# Designing a minibinder for a Flavobacterium IPExxxVDY family protein

The surface this binder covers on its target, an IPExxxVDY family protein from Flavobacterium, is made of strands and a neighbouring helix, with aromatic side chains set among charged ones. The binder is a three-helix protein of 68 residues. All structures and outcomes here are computed, and none has been measured.

Target sequence: MAVFKLQLEEFSTTNFELIAIHTSLEVTKLAFVFNKNLNTKFRFFDVIDKNEKKKSSSFDRYVFDDHERDMTWNLLENKSSVNTVNSDDFLMMQFNQIMYLVPEFKQADFILKIDSENKSIDHKSIVNEIKKIKYVSMTYVLDTKKIKTKSNLIF

Starting binder: QDQPTERTRERRRRRRRAQADRDALLPPAERRERVALYLERLAFNYENLGMDDAEARERRAEILAQLN

This is the structural model for those sequences.
Amino acid sequence: MAVFKLQLEEFSTTNFELIAIHTSLEVTKLAFVFNKNLNTKFRFFDVIDKNEKKKSSSFDRYVFDDHERDMTWNLLENKSSVNTVNSDDFLMMQFNQIMYLVPEFKQADFILKIDSENKSIDHKSIVNEIKKIKYVSMTYVLDTKKIKTKSNLIF
Amino acid sequence: QDQPTERTRERRRRRRRAQADRDALLPPAERRERVALYLERLAFNYENLGMDDAEARERRAEILAQLN
């Protein structure tokens, strides 16, 4: 099935919530911790590419299909190191640059995007569950109206 | 045991196909690094969840095809 431009605009208005997660854990460890503590089944799925003229980066995406609540959970890296294909490690003059998936929320280490087709999302309950995790220092719902480039969140 | 809806699975296939098409345009060294990353992450899926369902097998086959 092909996705048309009109359908993409409809997807940008679909029912979803964004939750910021602050943690020092790497993404694979965070997915593991979520699976153990929240009874989720996050699995690696793909990457989200962000390309600019001089730099690019990719952001891991882990997916959990929550059949009980009729939701899809997407755990997304929000920070990733810039990939410059031509850079040499010995040229330590290259700045350690970080690209953000959602630059409006640079403080967030990860973004949890939860989609539902037909139901409201009880984001308060979800945030309360995540808050109980020892390795999560902060978590809160994001104001999606502040996001300028929403195309990076359509997947 | 519930599975994702067929609509959801179709949407995911389209995204994965689009990703593979973009990966094919990368310089060869960068493409190989991308495939290596995917394979490393898929090992997490297997070790953590024992994932060997149809969708996971499709994803693995798609990633391995990118090496050719």

At the start, the binder's first helix lies along target F45, D65 and F155. Its second helix and the following loop cover target T28, A31, F32, F44 and V47, and its third helix reaches target R43 and F45. Each candidate is made from the template, the best design so far, and compared with it.

1. Does the binder bind the target better with A18R+R60L? Result: Yes, far better, by prediction. In helix 1, alanine 18 has no lasting contact, whereas the longer arginine hydrogen-bonds to the backbone of target F155. Position 60, in helix 3, stays off the interface. The binder also shifts, bringing its R15 against target F45 and its Q19 against target D46. Neither swap is tested alone, and both enter the template.

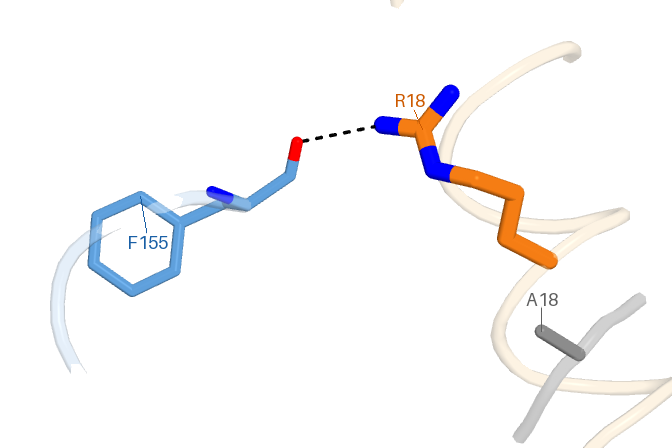
A18R beside target F155, with the old side chain in gray, the new one in orange and target residues in blue. In every panel, a dashed line is a polar contact in that particular model; only those that persist from model to model count as bonds in the text.

2. How would R11Q+E55L change the interaction with the target? Result: It is predicted to weaken it. Glutamine 11 in helix 1 gains a hydrogen bond to target E117, but leucine 55 in helix 3 cannot keep the glutamate's salt bridge to target R43. The lost charge pair may outweigh the new bond. The template stays.

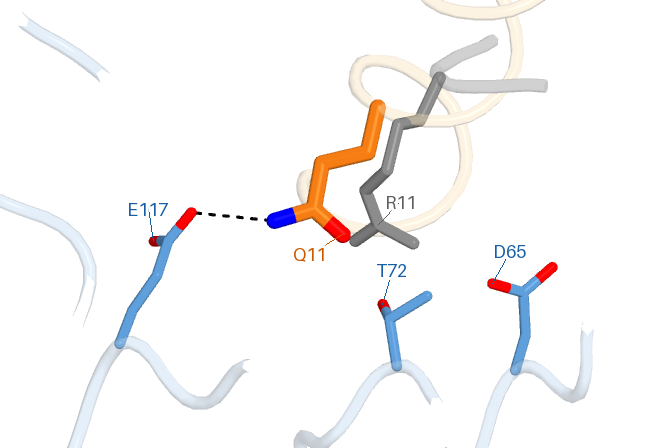
R11Q with target D65, T72 and E117.

3. How does R12K+R16N alter the way the binder recognises the target? Result: Predicted recognition worsens sharply. Both helix 1 arginines lie against target F45 in the template. Lysine 12 only grazes target D65, and asparagine 16 hardly reaches F45. Arginine's long chain and flat tip suit an aromatic ring, so losing that cover is a plausible cause.

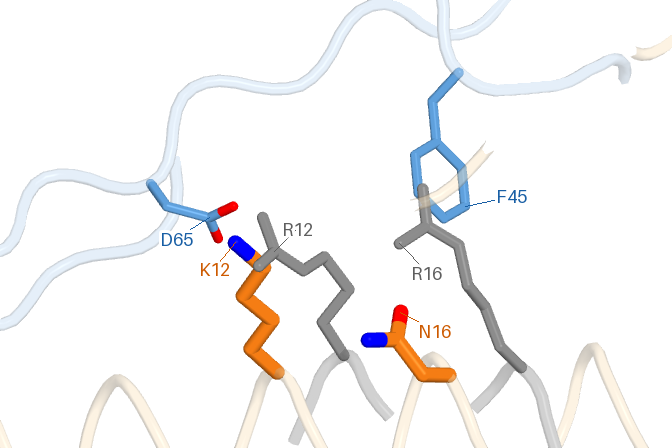
R12K and R16N with target F45 and D65, the old binder overlaid on the new pose.

4. What is the binding outcome of R34K+L49M? Result: Severely impaired binding is predicted. Lysine 34 in helix 2 keeps the salt bridge to target D49 but loses the arginine's contact with target V47. In the binder's loop, methionine 49 still meets target A31, F32 and Y62, trading side-chain contact with R43 for F42. These modest changes do not clearly explain so large a drop.

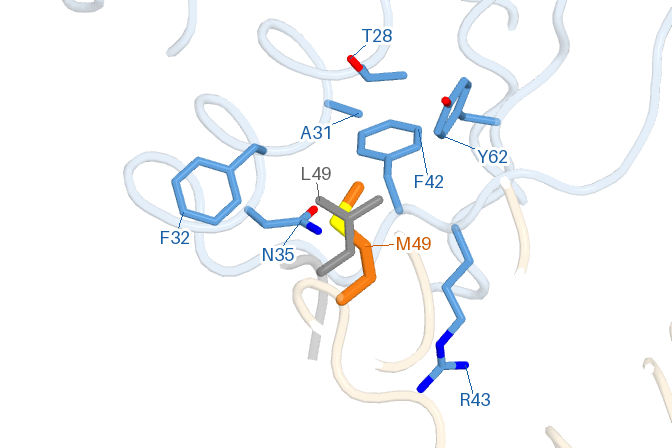
L49M among target T28, A31, F32, N35, F42, R43 and Y62.

5. Does the binder bind better with R16A+R18A? Result: No, much worse in the prediction. The alanines reach nothing, so position 16 gives up target F45 and position 18 gives up its hydrogen bond to target F155. The binder shifts, and its R15 also leaves F45. Shortening both side chains probably leaves helix 1 less well anchored.

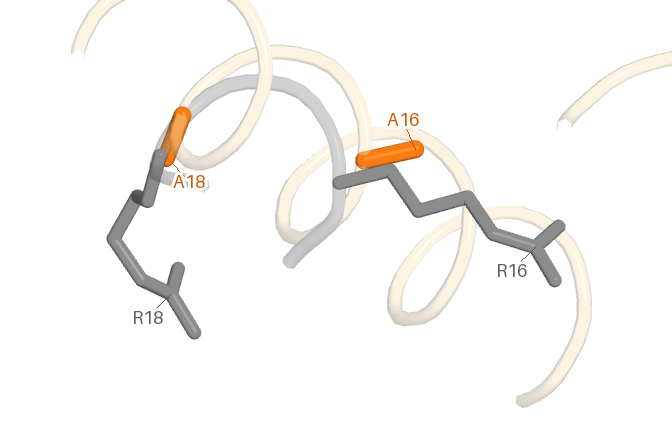
R18A and R16A, the old binder overlaid on the new pose, with no target residue close enough to draw.

6. How would Y38I+L49F change the interaction? Result: It is expected to weaken it greatly. Tyrosine 38 in helix 2 rests on target F44, which isoleucine only brushes. Phenylalanine 49 keeps contact with target R43 but loses the leucine's hold on target A31, F32 and Y62. A rigid ring may fit that hydrophobic patch poorly.

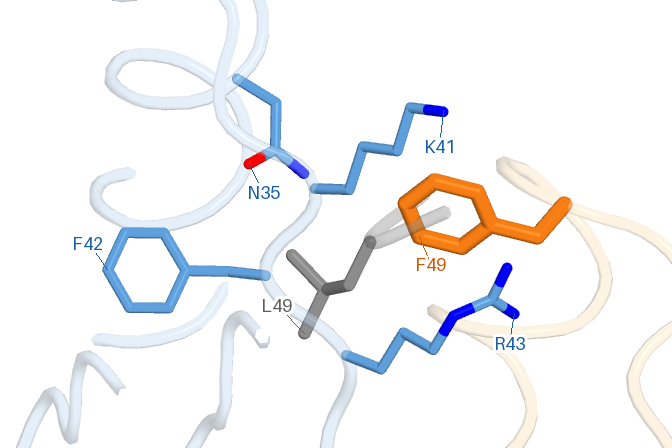
L49F with target N35, K41, F42 and R43, the old binder overlaid on the new pose.

7. How does R15K+R59K alter recognition? Result: Modelled recognition becomes far worse. Lysine 15 has the same partners as the arginine, target F45 and the nearby positive R61. In helix 3, however, lysine 59 loses the hydrogen bond to the backbone of target F45. Both swaps preserve charge, which suggests that arginine's reach or hydrogen-bonding geometry matters.

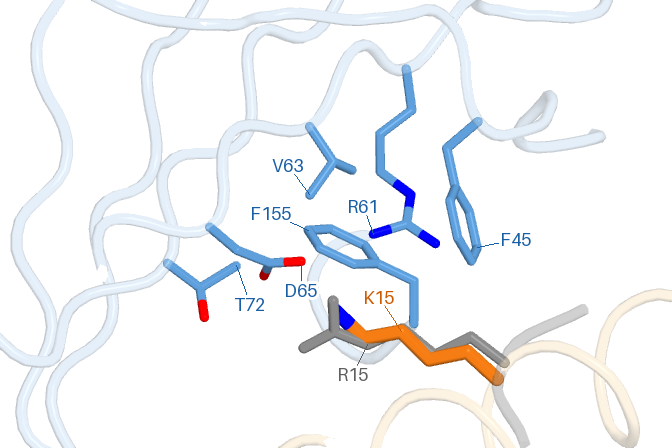
R15K with target F45, R61, V63, D65, T72 and F155.

8. What does R7L+R18E do to binding? Result: Predicted binding is about unchanged. Leucine 7 in helix 1 drops a salt bridge to target D70, and glutamate 18 drops the hydrogen bond to target F155. Neither finds a new partner. Those bonds therefore look dispensable here, which cautions against crediting the first candidate's gain to the F155 bond alone. The template is kept.

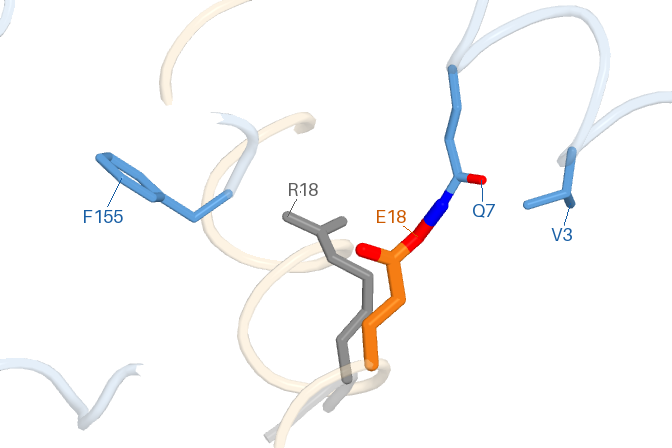
R18E near target V3, Q7 and F155.

9. Does the binder bind better with F44L+L49R? Result: No, it is predicted to do far worse. In the template, binder F44 in helix 2 sits on target T28, and binder L49 covers target A31, F32 and Y62. The candidate cannot be placed reliably, so its contacts are unknown. A smaller side chain at 44 and a charge at a hydrophobic patch could each contribute.

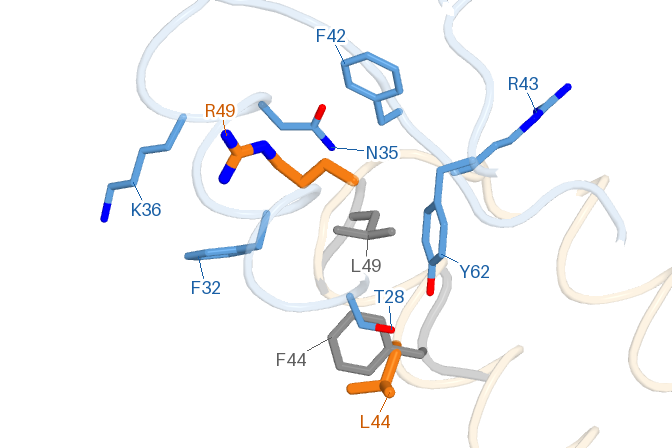
L49R and F44L with target T28, F32, N35, K36, F42, R43 and Y62.

10. How would P4F+N48F change the interaction? Result: It would weaken it greatly, by prediction. In the binder's opening loop, proline 4 skims target H67, while phenylalanine settles against target D70, M71 and E117. Position 48 in helix 2 only grazes target F32 either way. The binder shifts and its R15 leaves target F45, so the new contacts may come at the expense of the existing fit.

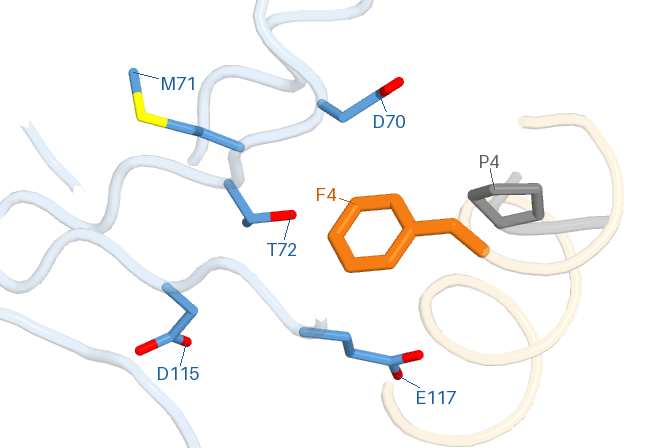
P4F with target D70, M71, T72, D115 and E117, the old binder overlaid on the new pose.

11. How does F44S+N45L alter recognition? Result: Computed recognition falls steeply. Serine removes the ring that meets target T28. Leucine replaces the helix 2 asparagine that lies against target R43 and F44, and its side chain cannot repeat the hydrogen bond to that F44's backbone. No dependable binding arrangement emerges, so the cause remains an inference.

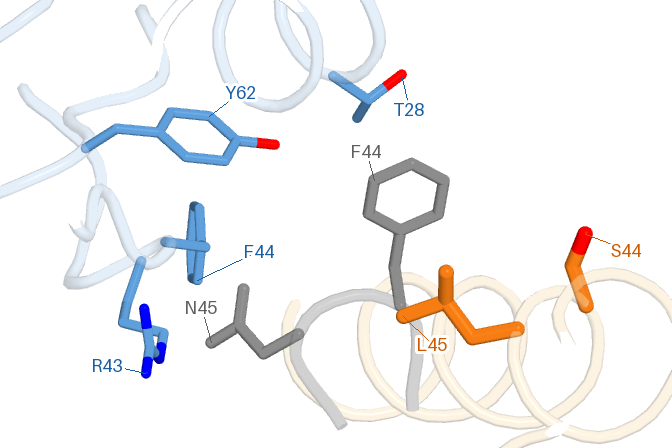
N45L and F44S with target T28, R43, F44 and Y62, the variant overlaid on the earlier design's pose.

12. What is the binding outcome of Q19K+L49I? Result: Strongly impaired binding is expected. Position 19 in helix 1 leaves target D46, and the lysine instead forms a salt bridge with target D49 and a hydrogen bond to the target V47 backbone. The binder shifts, and isoleucine 49 retains only target R43, losing A31, F32 and Y62. The new polar bonds apparently cannot make up for what is lost.

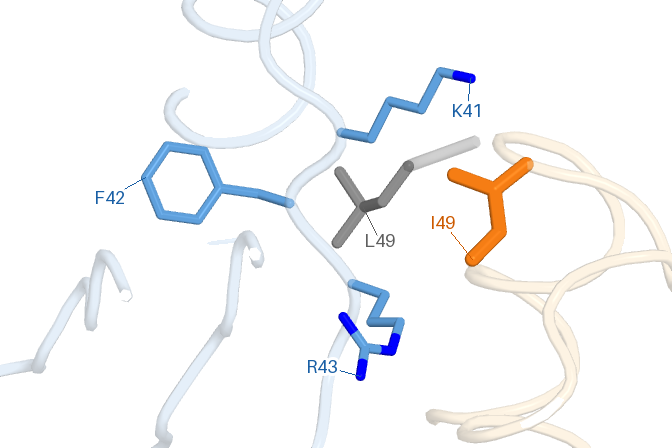
L49I with target K41, F42 and R43, the old binder overlaid on the new pose.

13. Does the binder bind better with R18L+R34Y? Result: No, far worse in the model, with no trustworthy placement on the target. The swaps remove the arginine that bonds to target F155 and the one that meets target V47 and D49. Since position 18 tolerates glutamate in candidate 8, position 34 is the likelier culprit, though the pair cannot prove it.

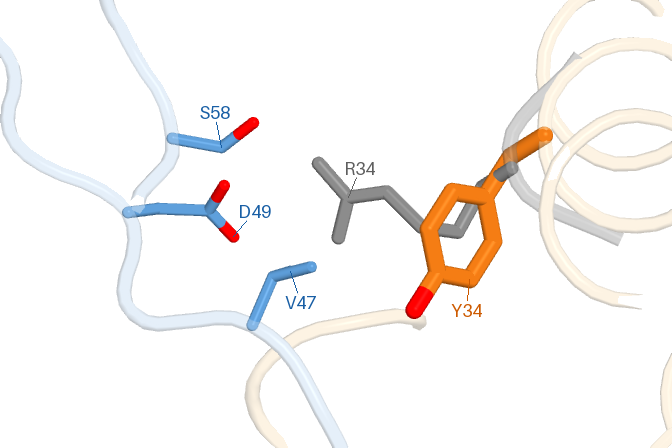
R34Y with target V47, D49 and S58, the variant overlaid on the earlier design's pose.

14. How would R15W+R34S change the interaction? Result: It is predicted to weaken it substantially. Tryptophan 15 keeps target F45, adds target D46 and removes a positive charge near target R61, all seemingly helpful. But serine 34 reaches neither target V47 nor D49, and binder R16 leaves F45. Those losses may dominate.

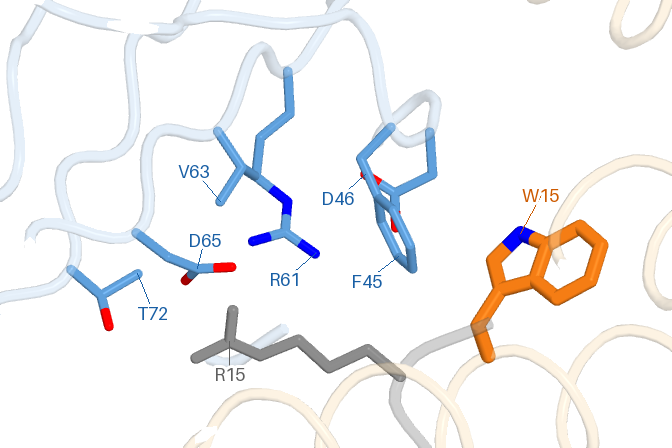
R15W with target F45, D46, R61, V63, D65 and T72.

15. How does R13Q+E40R alter recognition? Result: Predicted recognition improves. Neither position 13 in helix 1 nor position 40 in helix 2 holds a lasting target contact, before or after. Elsewhere, binder R11 and R18 gain salt bridges to target D70 and E10 respectively, and binder R15 reaches target V63. The effect appears indirect, and the swapped residues' contacts do not explain it. Both swaps join the template.

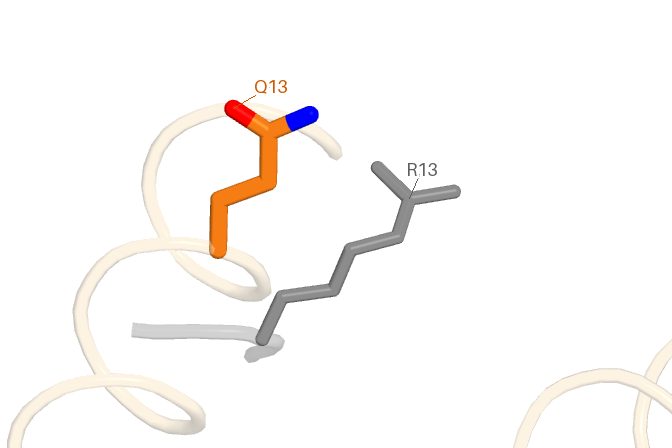
R13Q, with no target residue close enough to draw.

16. What does Q19I+F44Q do to binding? Result: Heavily impaired binding is predicted, and the candidate's position is too uncertain to read contacts from. In the template, glutamine 19 lies against target F45 and D46, and binder F44 against target T28. Every replacement of binder F44 so far ends this way, suggesting that its ring helps seat helix 2.

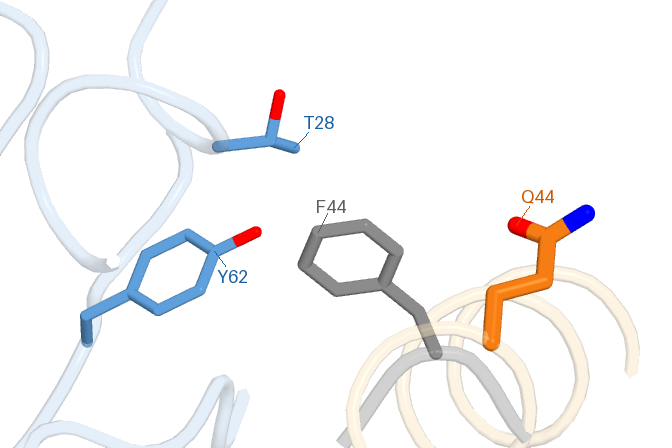
F44Q with target T28 and Y62, the variant overlaid on the earlier design's pose.

17. Does the binder bind better with R16Y+R41G? Result: Yes, it is predicted to bind better. Arginine 16 only skims target F45 in this template, whereas tyrosine rests against it. Glycine 41 in helix 2 gives up a salt bridge to target D60 and most contact with target F44, but binder L37 now meets target F44 and V47. Aromatic contact and freed space may both help. The template takes both swaps.

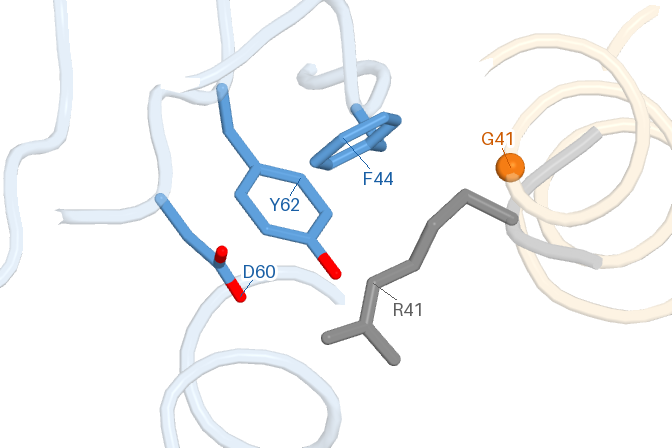
R41G with target F44, D60 and Y62.

18. How would N45W+G50S change the interaction? Result: It is expected to weaken it. Tryptophan 45 loses the asparagine's hydrogen bond to the target F44 backbone and spreads over target A31, F32 and Y62, while binder L49 loses A31 and F32. The large ring seems to displace the leucine. Serine 50, in the loop, adds a backbone hydrogen bond to target R43, evidently without compensating.

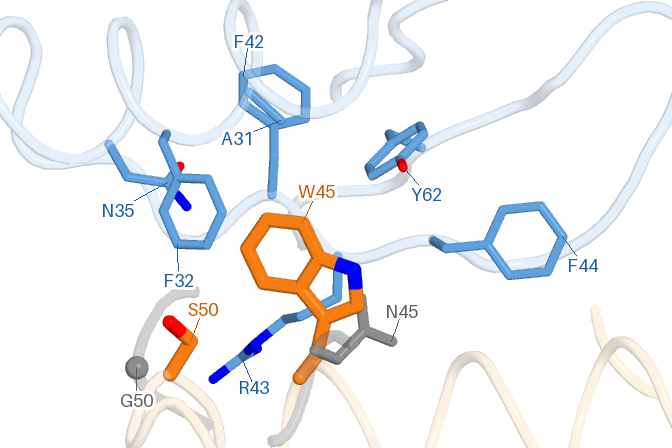
N45W and G50S with target A31, F32, N35, F42, R43, F44 and Y62.

19. How does R34N+L49D alter recognition? Result: Predicted recognition worsens greatly. Asparagine 34 loses the salt bridge to target D49. The binder's new aspartate 49 loses target A31, F32 and Y62, along with the backbone bond to target R43. One residue is probably too short and neutral for its acidic partner, the other too polar for a hydrophobic patch.

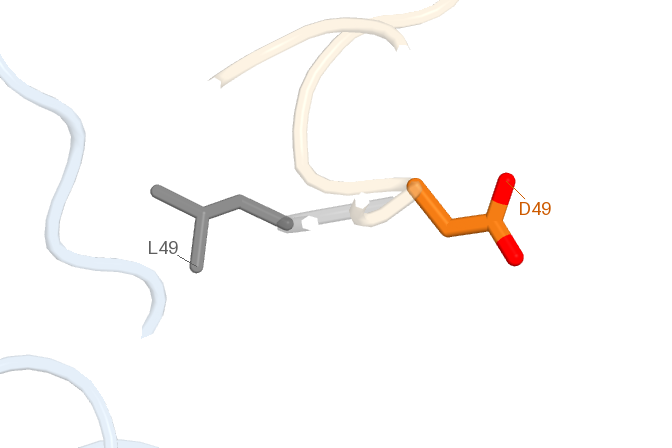
L49D, the old binder overlaid on the new pose, with no target residue close enough to draw.

The best design is candidate 17, carrying R13Q+R16Y+A18R+E40R+R41G+R60L. It is predicted to bind far better than the starting binder, with a confidently modelled interface.

Final binder: QDQPTERTRERRQRRYRRQADRDALLPPAERRERVALYLRGLAFNYENLGMDDAEARERLAEILAQLN

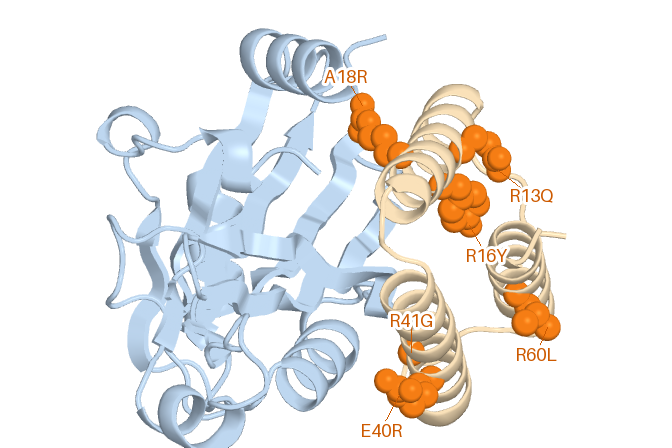
The final complex, with the target in pale blue, the binder in pale orange and side chains that differ from the start as orange spheres.

So what does this target want? Because the swaps come in pairs, the lessons for single positions are inferences. The predictions favor leucine at binder position 49, against target A31, F32 and Y62, and phenylalanine at 44, against target T28. They also favor arginine at 34, paired with target D49. Every candidate that changes one of these three fares far worse, even with a chemically similar replacement.

Around target F45, the predictions favor a large, flat side chain at binder 16, tyrosine in the best design, supported by binder R12, R15 and Q19. Binder N45 and R59 supply hydrogen bonds to the target backbone, and binder E55 pairs with target R43. Binder position 41 can be small, with L37 covering target F44 and V47, while the bonds made by binder R7 and R18 appear more negotiable.

The predictions argue against putting charge at binder 49, crowding it with a bulky residue at 45, or treating lysine as a stand-in for interface arginines. They also give little reward for new contacts that displace the binder from target F45 or the hydrophobic patch around F32.